Mutations in a minibinder directed at Mini-ribonuclease 3

The surface of Mini-ribonuclease 3 (Terrabacteria group) covered by the binder was made up of helices and an adjoining loop, with many charged side chains around a small hydrophobic patch. All structures and outcomes described here were computational predictions, and none was measured in a laboratory.

Target sequence: MLVMVMKSENPLVMAYMGDAVYELYIREYLIKSGICKAGDLQKSSLDYVSAKSQRKHLERLEDESFLTEEEIDIVKWGRNAKGAKTKHADIVTYRLATGFEALIGKLYFEGKIERIKDIVNFIVGG

Starting sequence of the 65-residue binder: GPSMEEKAKELFPLYMSFYDMEEFKKILKKMYPDLSDEEIEKLIEMLDDLLDEYLDEEDKKKRNQ

The two are predicted to dock like this:
Amino acid sequence: MLVMVMKSENPLVMAYMGDAVYELYIREYLIKSGICKAGDLQKSSLDYVSAKSQRKHLERLEDESFLTEEEIDIVKWGRNAKGAKTKHADIVTYRLATGFEALIGKLYFEGKIERIKDIVNFIVGG
Amino acid sequence: GPSMEEKAKELFPLYMSFYDMEEFKKILKKMYPDLSDEEIEKLIEMLDDLLDEYLDEEDKKKRNQ
């Protein structure tokens, strides 16, 4: 674990992992909320995991000062990554969603699982 | 004709509106058939630099308001 965290230098790799981690906690939330059909779970998940939704969540987190300065720096680091290609969202939305996912991935590799849960609970509670 | 910098500035609003980069590259090749693949990639790099500046400027506006 610690060796892997020390080797992470690519924001797109962090966003790649963050995408999976964030979706894991969203799926857990949706199932625990009582949604019992796979089609309904898939439809509801888009309200949280699509690039447009991730942009809205990030904007709310920033507007309510929920993120630390260090976390904001990680978001900017992911947002400014070169070589990313958008599909199904405009480039601004894609860049911002990538910044959000890079934050989640970075927190995951730092072992800050409770912080990830705090962020997810803020997102689903609002 | 316009310089690469002038092309990038004219294209930036369109770049910001696209949601499929492969389609955007196809449009660039049609608009500028004399540009090489390397020149198209340079143009996209210049558009990404403009996007970085745009996002940084938006952050400054939020802090100053």

In the starting design, which served as the first lead, binder Tyr15 and Met16 in helix 1 and Leu51 in helix 3 covered the patch formed by target Ile91 and Val92. Along helix 3, binder Asp48, Asp49, Asp52, Asp56 and Asp59 formed salt bridges with a basic strip comprising target Lys76, Arg79, Lys82 and Arg95.

Round 1 changed binder Tyr15 to Lys, Phe18 to Asp and Leu51 to Phe. Tyr15 had rested on target Ile91, Leu51 on Ile91 and Arg95, and Phe18 had grazed the neighbouring target loop. The mutations were predicted to leave a much weaker binder, with no reliable placement on the target. Disturbed packing around target Ile91 was a plausible cause, although the three effects could not be separated.

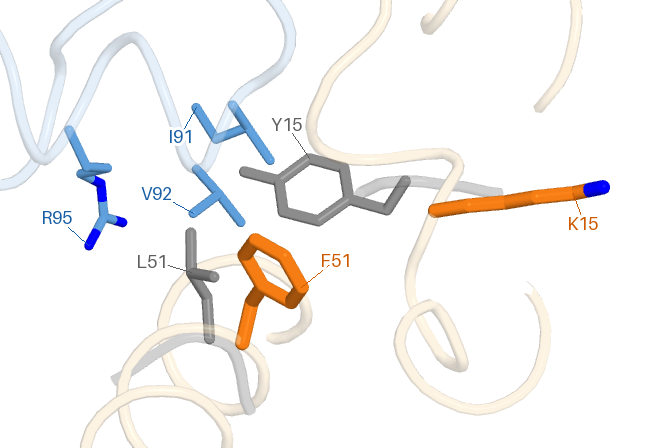
Leu51 to Phe and Tyr15 to Lys are laid onto the earlier pose, with old side chains gray, new ones orange, and target Ile91, Val92 and Arg95 blue. Here and below, any dashes link polar atoms that lie close in one sampled model; the description keeps to bonds found in a majority of the models.

Round 2 changed binder Met21 to Leu in helix 2, where the methionine had brushed target Lys85 and Thr86. The mutation left the modelled interaction essentially alone. Leucine kept only a glancing contact with Thr86, suggesting that neither side chain contributed much, and it was not retained.

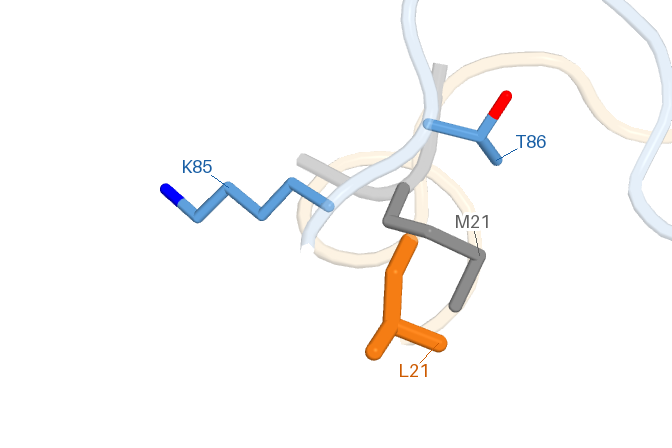
Met21 to Leu is shown beside target Lys85 and Thr86.

Round 3 changed binder Glu22 to Lys, reversing the charge of a helix 2 residue that had formed a salt bridge with target Lys85. In the model, the binder appeared no better or worse at binding. The lysine found no lasting partner, so the lost bridge was probably dispensable, as solvent-exposed ion pairs often are. The current lead kept Glu22.

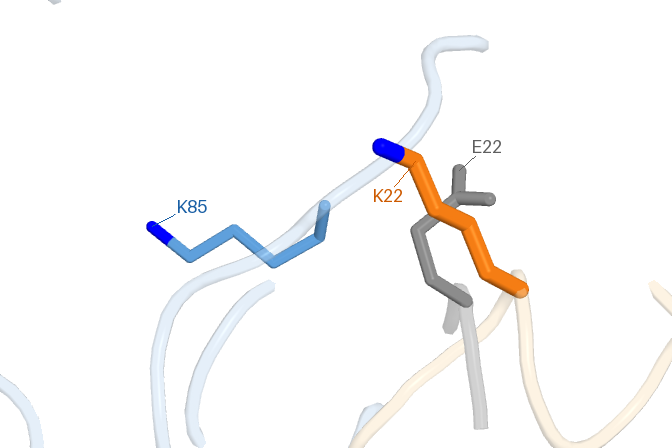
Glu22 to Lys is shown with target Lys85.

Round 4 combined binder Tyr19 to Arg, Leu51 to Tyr and Asp59 to Arg. Tyr19, in the loop after helix 1, had lain against target His88 and Ala89, Leu51 against Ile91 and Arg95, and Asp59 had paired with Lys76 and Arg79. The variant showed a large loss in predicted affinity and no well-defined binding mode. Added positive charge near a basic surface or extra bulk at position 51 could have been responsible.

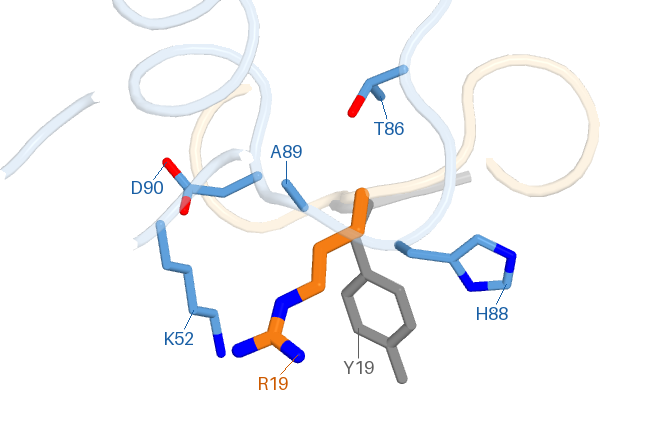
Tyr19 to Arg is laid onto the earlier pose near target Thr86, His88, Ala89 and Asp90.

Round 5 changed binder Tyr19 to Trp, Leu51 to Gln and Leu55 to Tyr. The first two residues had the contacts just described, while Leu55, a turn beyond Leu51, had leaned on target Arg79. Binding was predicted to deteriorate sharply, and the binder could not be positioned with confidence. Exchanging two leucines for a polar and a bulky side chain may have spoiled the fit of helix 3, though the tryptophan could also have contributed.

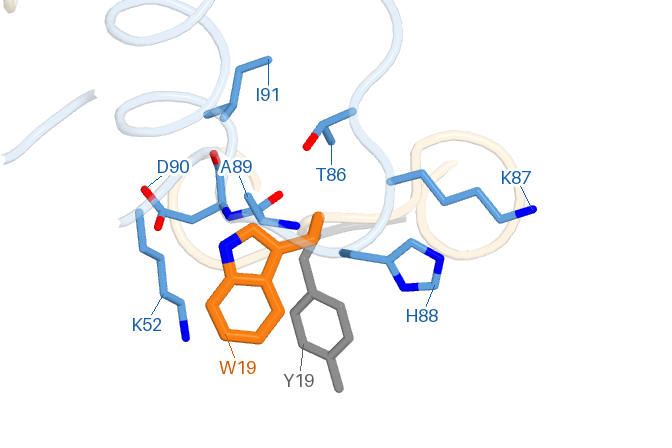
Tyr19 to Trp is laid onto the earlier pose beside the target segment from Thr86 to Ile91.

Round 6 changed binder Lys62 to Arg near the end of helix 3, where the lysine had formed a salt bridge with target Glu62. The modelled complex appeared more stable than that of the current lead, and the mutation was carried forward. Arginine lay against target Glu59 and Glu62 and made salt bridges with target Glu59 and Asp63, its broad guanidinium group probably spanning this acidic cluster better than lysine could. Elsewhere, binder Asp52 gained contact with target Asn80 and binder Leu55 with target Leu96, while binder Asp59 came close to the like charge of target Glu62.

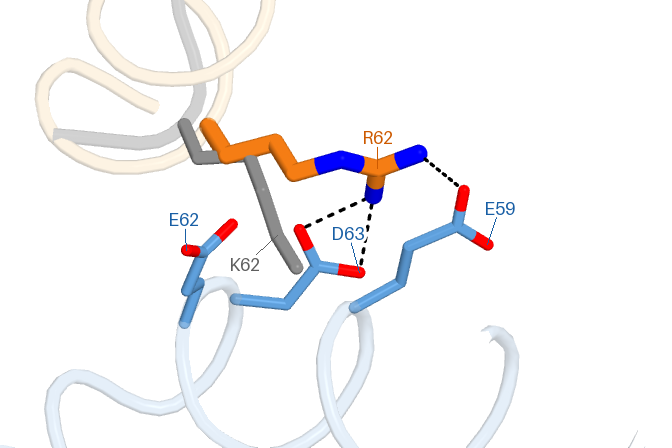
Lys62 to Arg is shown with target Glu59, Glu62 and Asp63, the old binder laid onto the new pose.

Round 7 changed binder Arg62 to His, replacing the side chain that engaged this acidic cluster. The mutation was predicted to leave a weaker binder and was dropped. Histidine touched target Glu59 and Asp63 and hydrogen-bonded to the latter, and binder Tyr54 gained contact with target Val92, but the salt bridges at position 62 were gone. A shorter, mostly neutral side chain seemed a poorer match for the carboxylates.

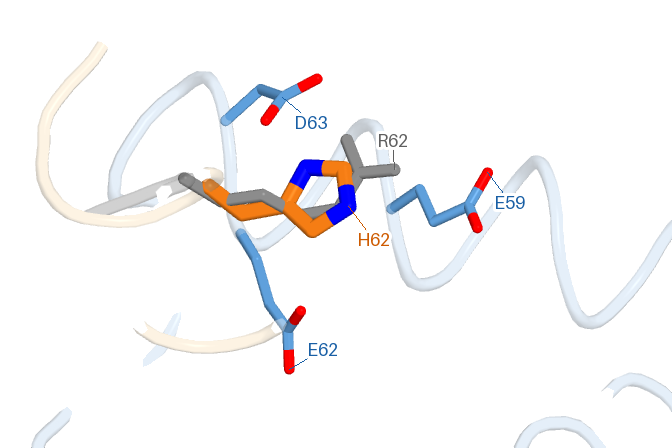
Arg62 to His is shown facing target Glu59, Glu62 and Asp63.

Round 8 changed binder Met16 to Leu, at a position that had rested on target Val92. The computed strength of the interaction was about the same, and Met16 stayed. Leucine only skimmed target Asp90, Ile91 and Val92. Among other shifts, binder Leu55 lost target Leu96 and binder Arg63 lost its bridge to target Glu69, while binder Arg62 gained a hydrogen bond to the backbone of target Glu59. Gains and losses may have offset each other.

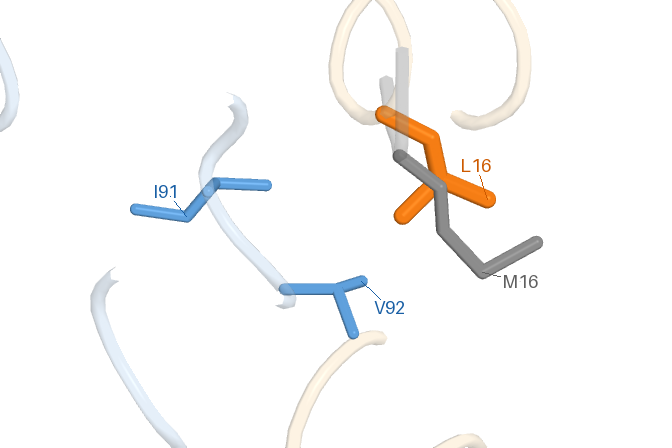
Met16 to Leu is shown next to target Ile91 and Val92.

Round 9 changed binder Tyr19 to Gly, removing a ring that in the current lead lay along target Lys87 through Asp90. In the model, binding appeared neither better nor worse, and the mutation was not kept. Glycine made only faint contacts with the target loop, implying that the ring added little net stability despite the surface it covered.

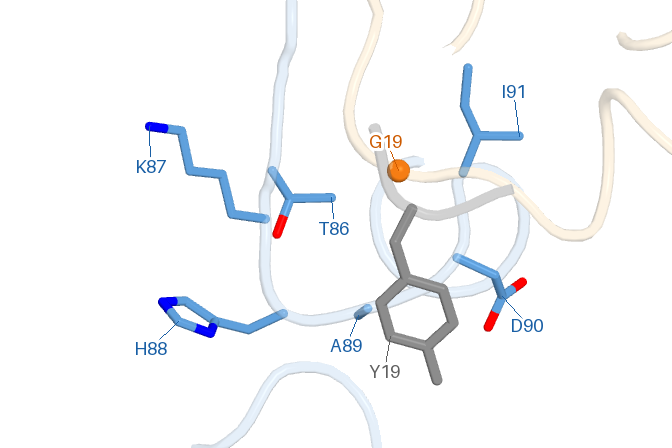
Tyr19 to Gly is shown along the target segment from Thr86 to Ile91.

Round 10 changed binder Leu55 to Ile, where leucine had contacted target Arg79 and Leu96. The result was a loss in predicted affinity. Isoleucine kept Arg79 but no longer reached Leu96. The backbone hydrogen bond from binder Phe18 to target Ile91 and the bridge from binder Arg63 to target Glu69 also disappeared. Branching closer to the backbone may have suited the site poorly, but the same contacts were lost without penalty in round 8, so they did not fully explain the result.

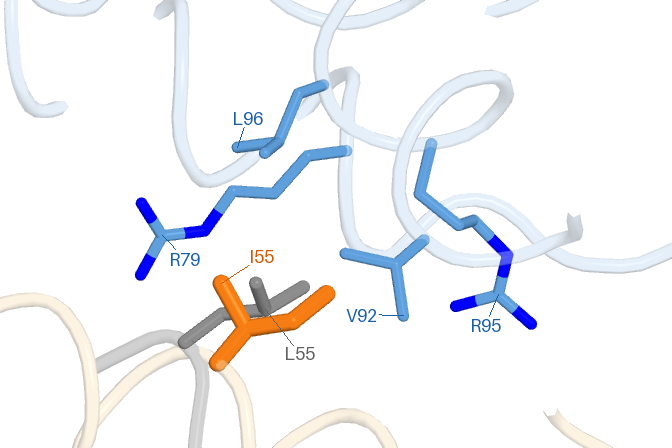
Leu55 to Ile is shown among target Arg79, Val92, Arg95 and Leu96.

Round 11 changed binder Met16 to Arg, placing a charge where methionine had touched target Val92. Binding was predicted to persist largely unchanged, and the current lead stood. Arginine still lay against Val92, presumably through its aliphatic stem. Together with the leucine variant, this suggested a tolerant position.

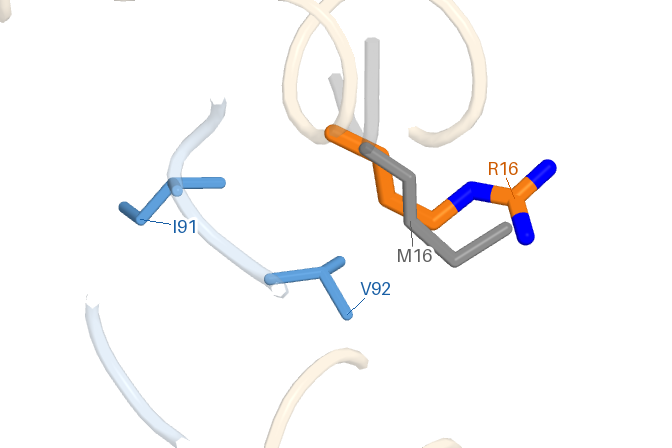
Met16 to Arg is shown with target Ile91 and Val92.

Round 12 combined binder Asp56 to Tyr, Asp59 to Gln and Arg63 to Met in helix 3. Asp56 had paired with target Arg79, Asp59 had sat near target Glu62, and Arg63 had bridged to target Glu69 while lying close to target Lys76. The modelled complex appeared far less stable than that of the current lead and had no dependable arrangement. Removing salt bridges may have been costly, but no mutation was isolated.

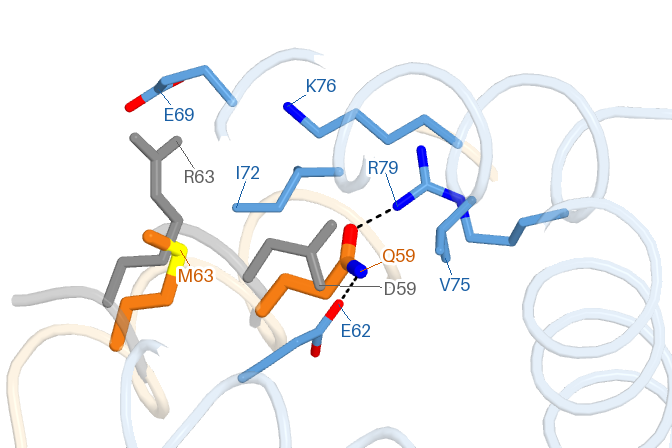
Asp59 to Gln and Arg63 to Met are shown with target Glu62, Glu69, Ile72, Val75, Lys76 and Arg79.

Round 13 changed binder Tyr15 to Val, shortening a side chain that had covered target Ile91. This single mutation was predicted to leave a much weaker binder. Valine still touched Ile91, but nearby contacts shifted: binder Asp20 met target Tyr94, binder Met21 met target Ile91, and binder Tyr19 lost target Asp90. The large ring probably seated this end of the binder in a way that valine, which is also less favourable in helices, could not.

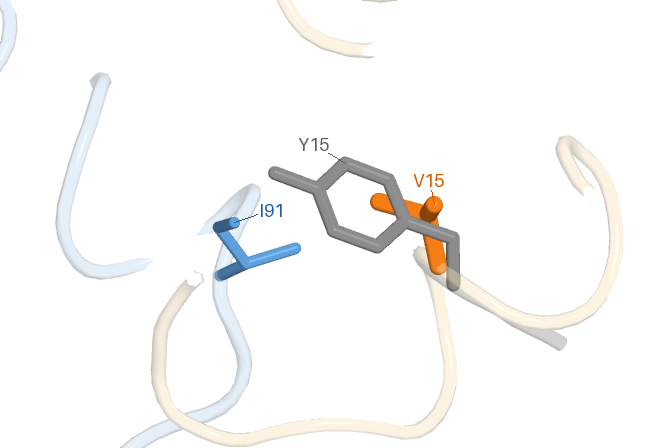
Tyr15 to Val is shown against target Ile91.

Round 14 changed binder Leu51 to Gln, Asp52 to Gln and Arg62 to Asn. Leu51 had contacted target Ile91 and Arg95, Asp52 had touched target Asn80 and paired with Lys82 and Arg95, and Arg62 had engaged the acidic cluster. Together the mutations greatly weakened the predicted interaction, leaving the binder's position unresolved. Neutral amides probably could not replace the combined hydrophobic and ionic contacts, although the share of each remained unknown.

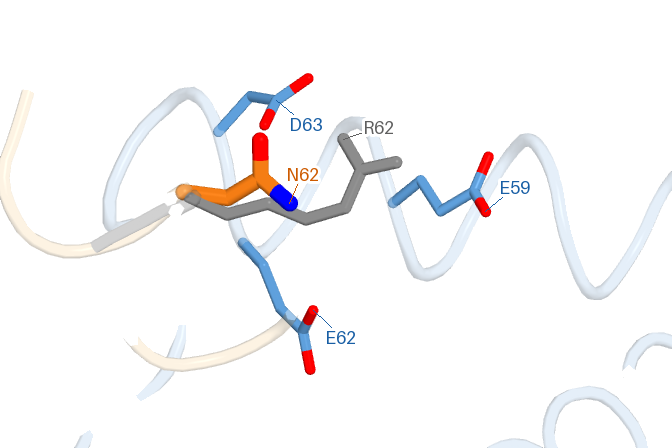
Arg62 to Asn is laid onto the earlier pose beside target Glu59, Glu62 and Asp63.

Round 15 changed binder Asp59 to Met, where the aspartate had sat close to target Glu62. In the model, the binder appeared far better at binding, and the variant became the current lead. Methionine settled against target Glu62, Ile72, Val75 and Lys76, and binder Arg63 no longer lay near the like charge of Lys76. The mutation likely both relieved repulsion and covered a nonpolar surface poorly suited to a carboxylate.

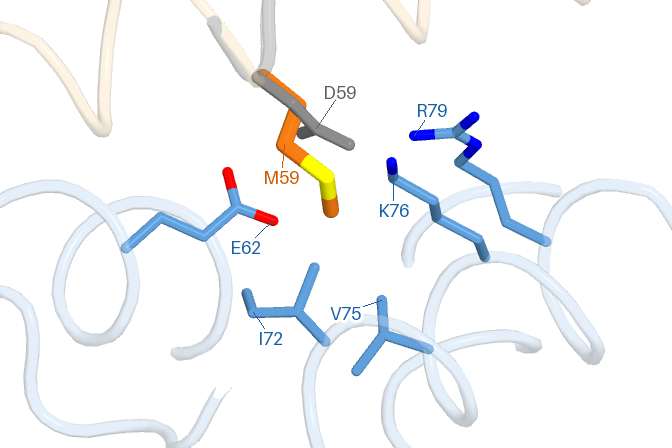
Asp59 to Met is shown among target Glu62, Ile72, Val75, Lys76 and Arg79.

Round 16 changed binder Ser17 to Lys, Phe18 to Gln and Tyr19 to Glu, where helix 1 ran into the loop. Ser17 had grazed target Asp90, Phe18 had shared a backbone hydrogen bond with target Ile91, and Tyr19 had lain along target Lys87 through Asp90. The variant showed a gain in predicted affinity, and all three mutations were carried forward. Lys17 and Gln18 preserved the earlier contacts, while Glu19 touched target Ala89 and Asp90 and made a backbone hydrogen bond to target Lys85. That bond may have helped, but the gain could be assigned only to the set.

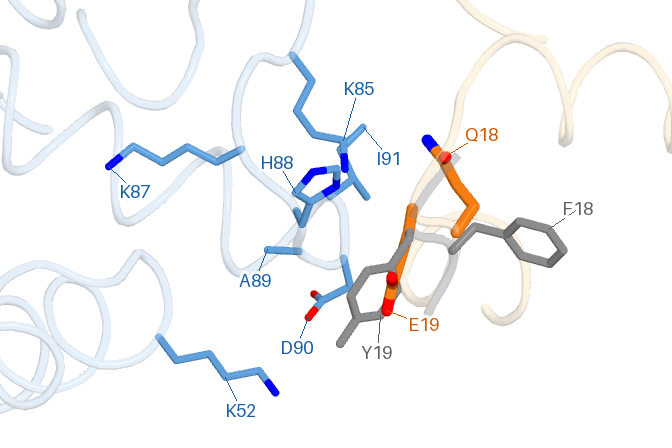
Tyr19 to Glu and Phe18 to Gln are shown near target Lys85, Lys87, His88, Ala89, Asp90 and Ile91.

Round 17 changed binder Arg63 to Val, where arginine had bridged to target Glu69 and rested on target Ile72. Binding was expected to remain about the same, and Arg63 was kept. Valine contacted target Glu62 and Ile72, while binder Leu55 gained target Arg95 and binder Asp52 lost target Asn80. The new packing may have compensated for the salt bridge, or the bridge may have mattered little.

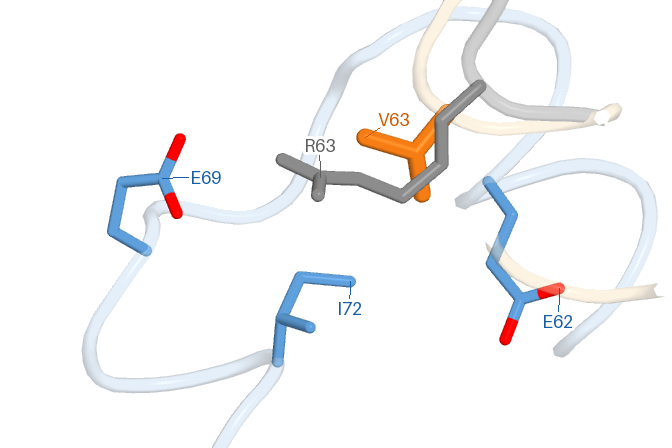
Arg63 to Val is shown with target Glu62, Glu69 and Ile72.

The best design overall came from round 16 and carried Ser17 to Lys, Phe18 to Gln, Tyr19 to Glu, Asp59 to Met and Lys62 to Arg. It was predicted to bind far better than the starting design, with a confidently modelled interface.

Final sequence: GPSMEEKAKELFPLYMKQEDMEEFKKILKKMYPDLSDEEIEKLIEMLDDLLDEYLDEEMKKRRNQ

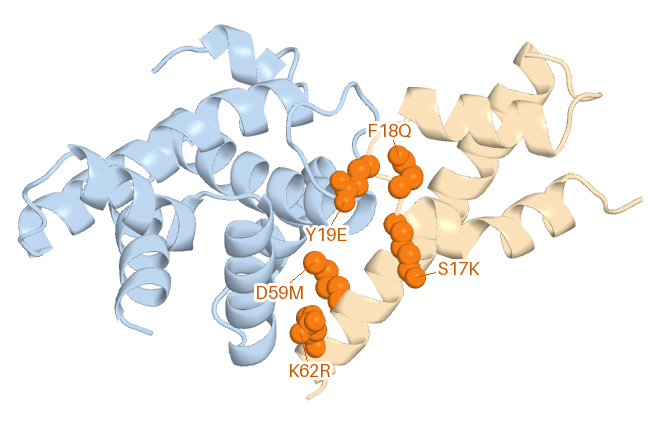
The whole final complex is shown with the target pale blue, the binder pale orange and the side chains that differ from the start as orange spheres.

Taken together, the predictions favoured a binder whose helix 3 matched the changing chemistry of the target along its length. This meant a flexible nonpolar methionine at position 59 against target Ile72 and Val75, arginine rather than lysine or histidine at 62 for the acidic cluster, and leucine rather than isoleucine at 55. Over target Ile91, they strongly favoured the large tyrosine at binder position 15 over valine. Binder Leu51 and the aspartates at 48, 52 and 56 facing the basic strip also seemed worth preserving, although Asp48 was never varied and the others were changed only in combinations, all of which fared much worse.

Binder positions 16, 21, 22 and 63 tolerated the single mutations tried, as did 19, and the polar Lys-Gln-Glu stretch at 17 to 19 was favoured as a unit. The predictions argued against leaving an acid at binder position 59 beside target Glu62, shrinking the side chain at 15, removing the positive charge at 62, or replacing several interface residues at once when these included the central contacts of helix 3.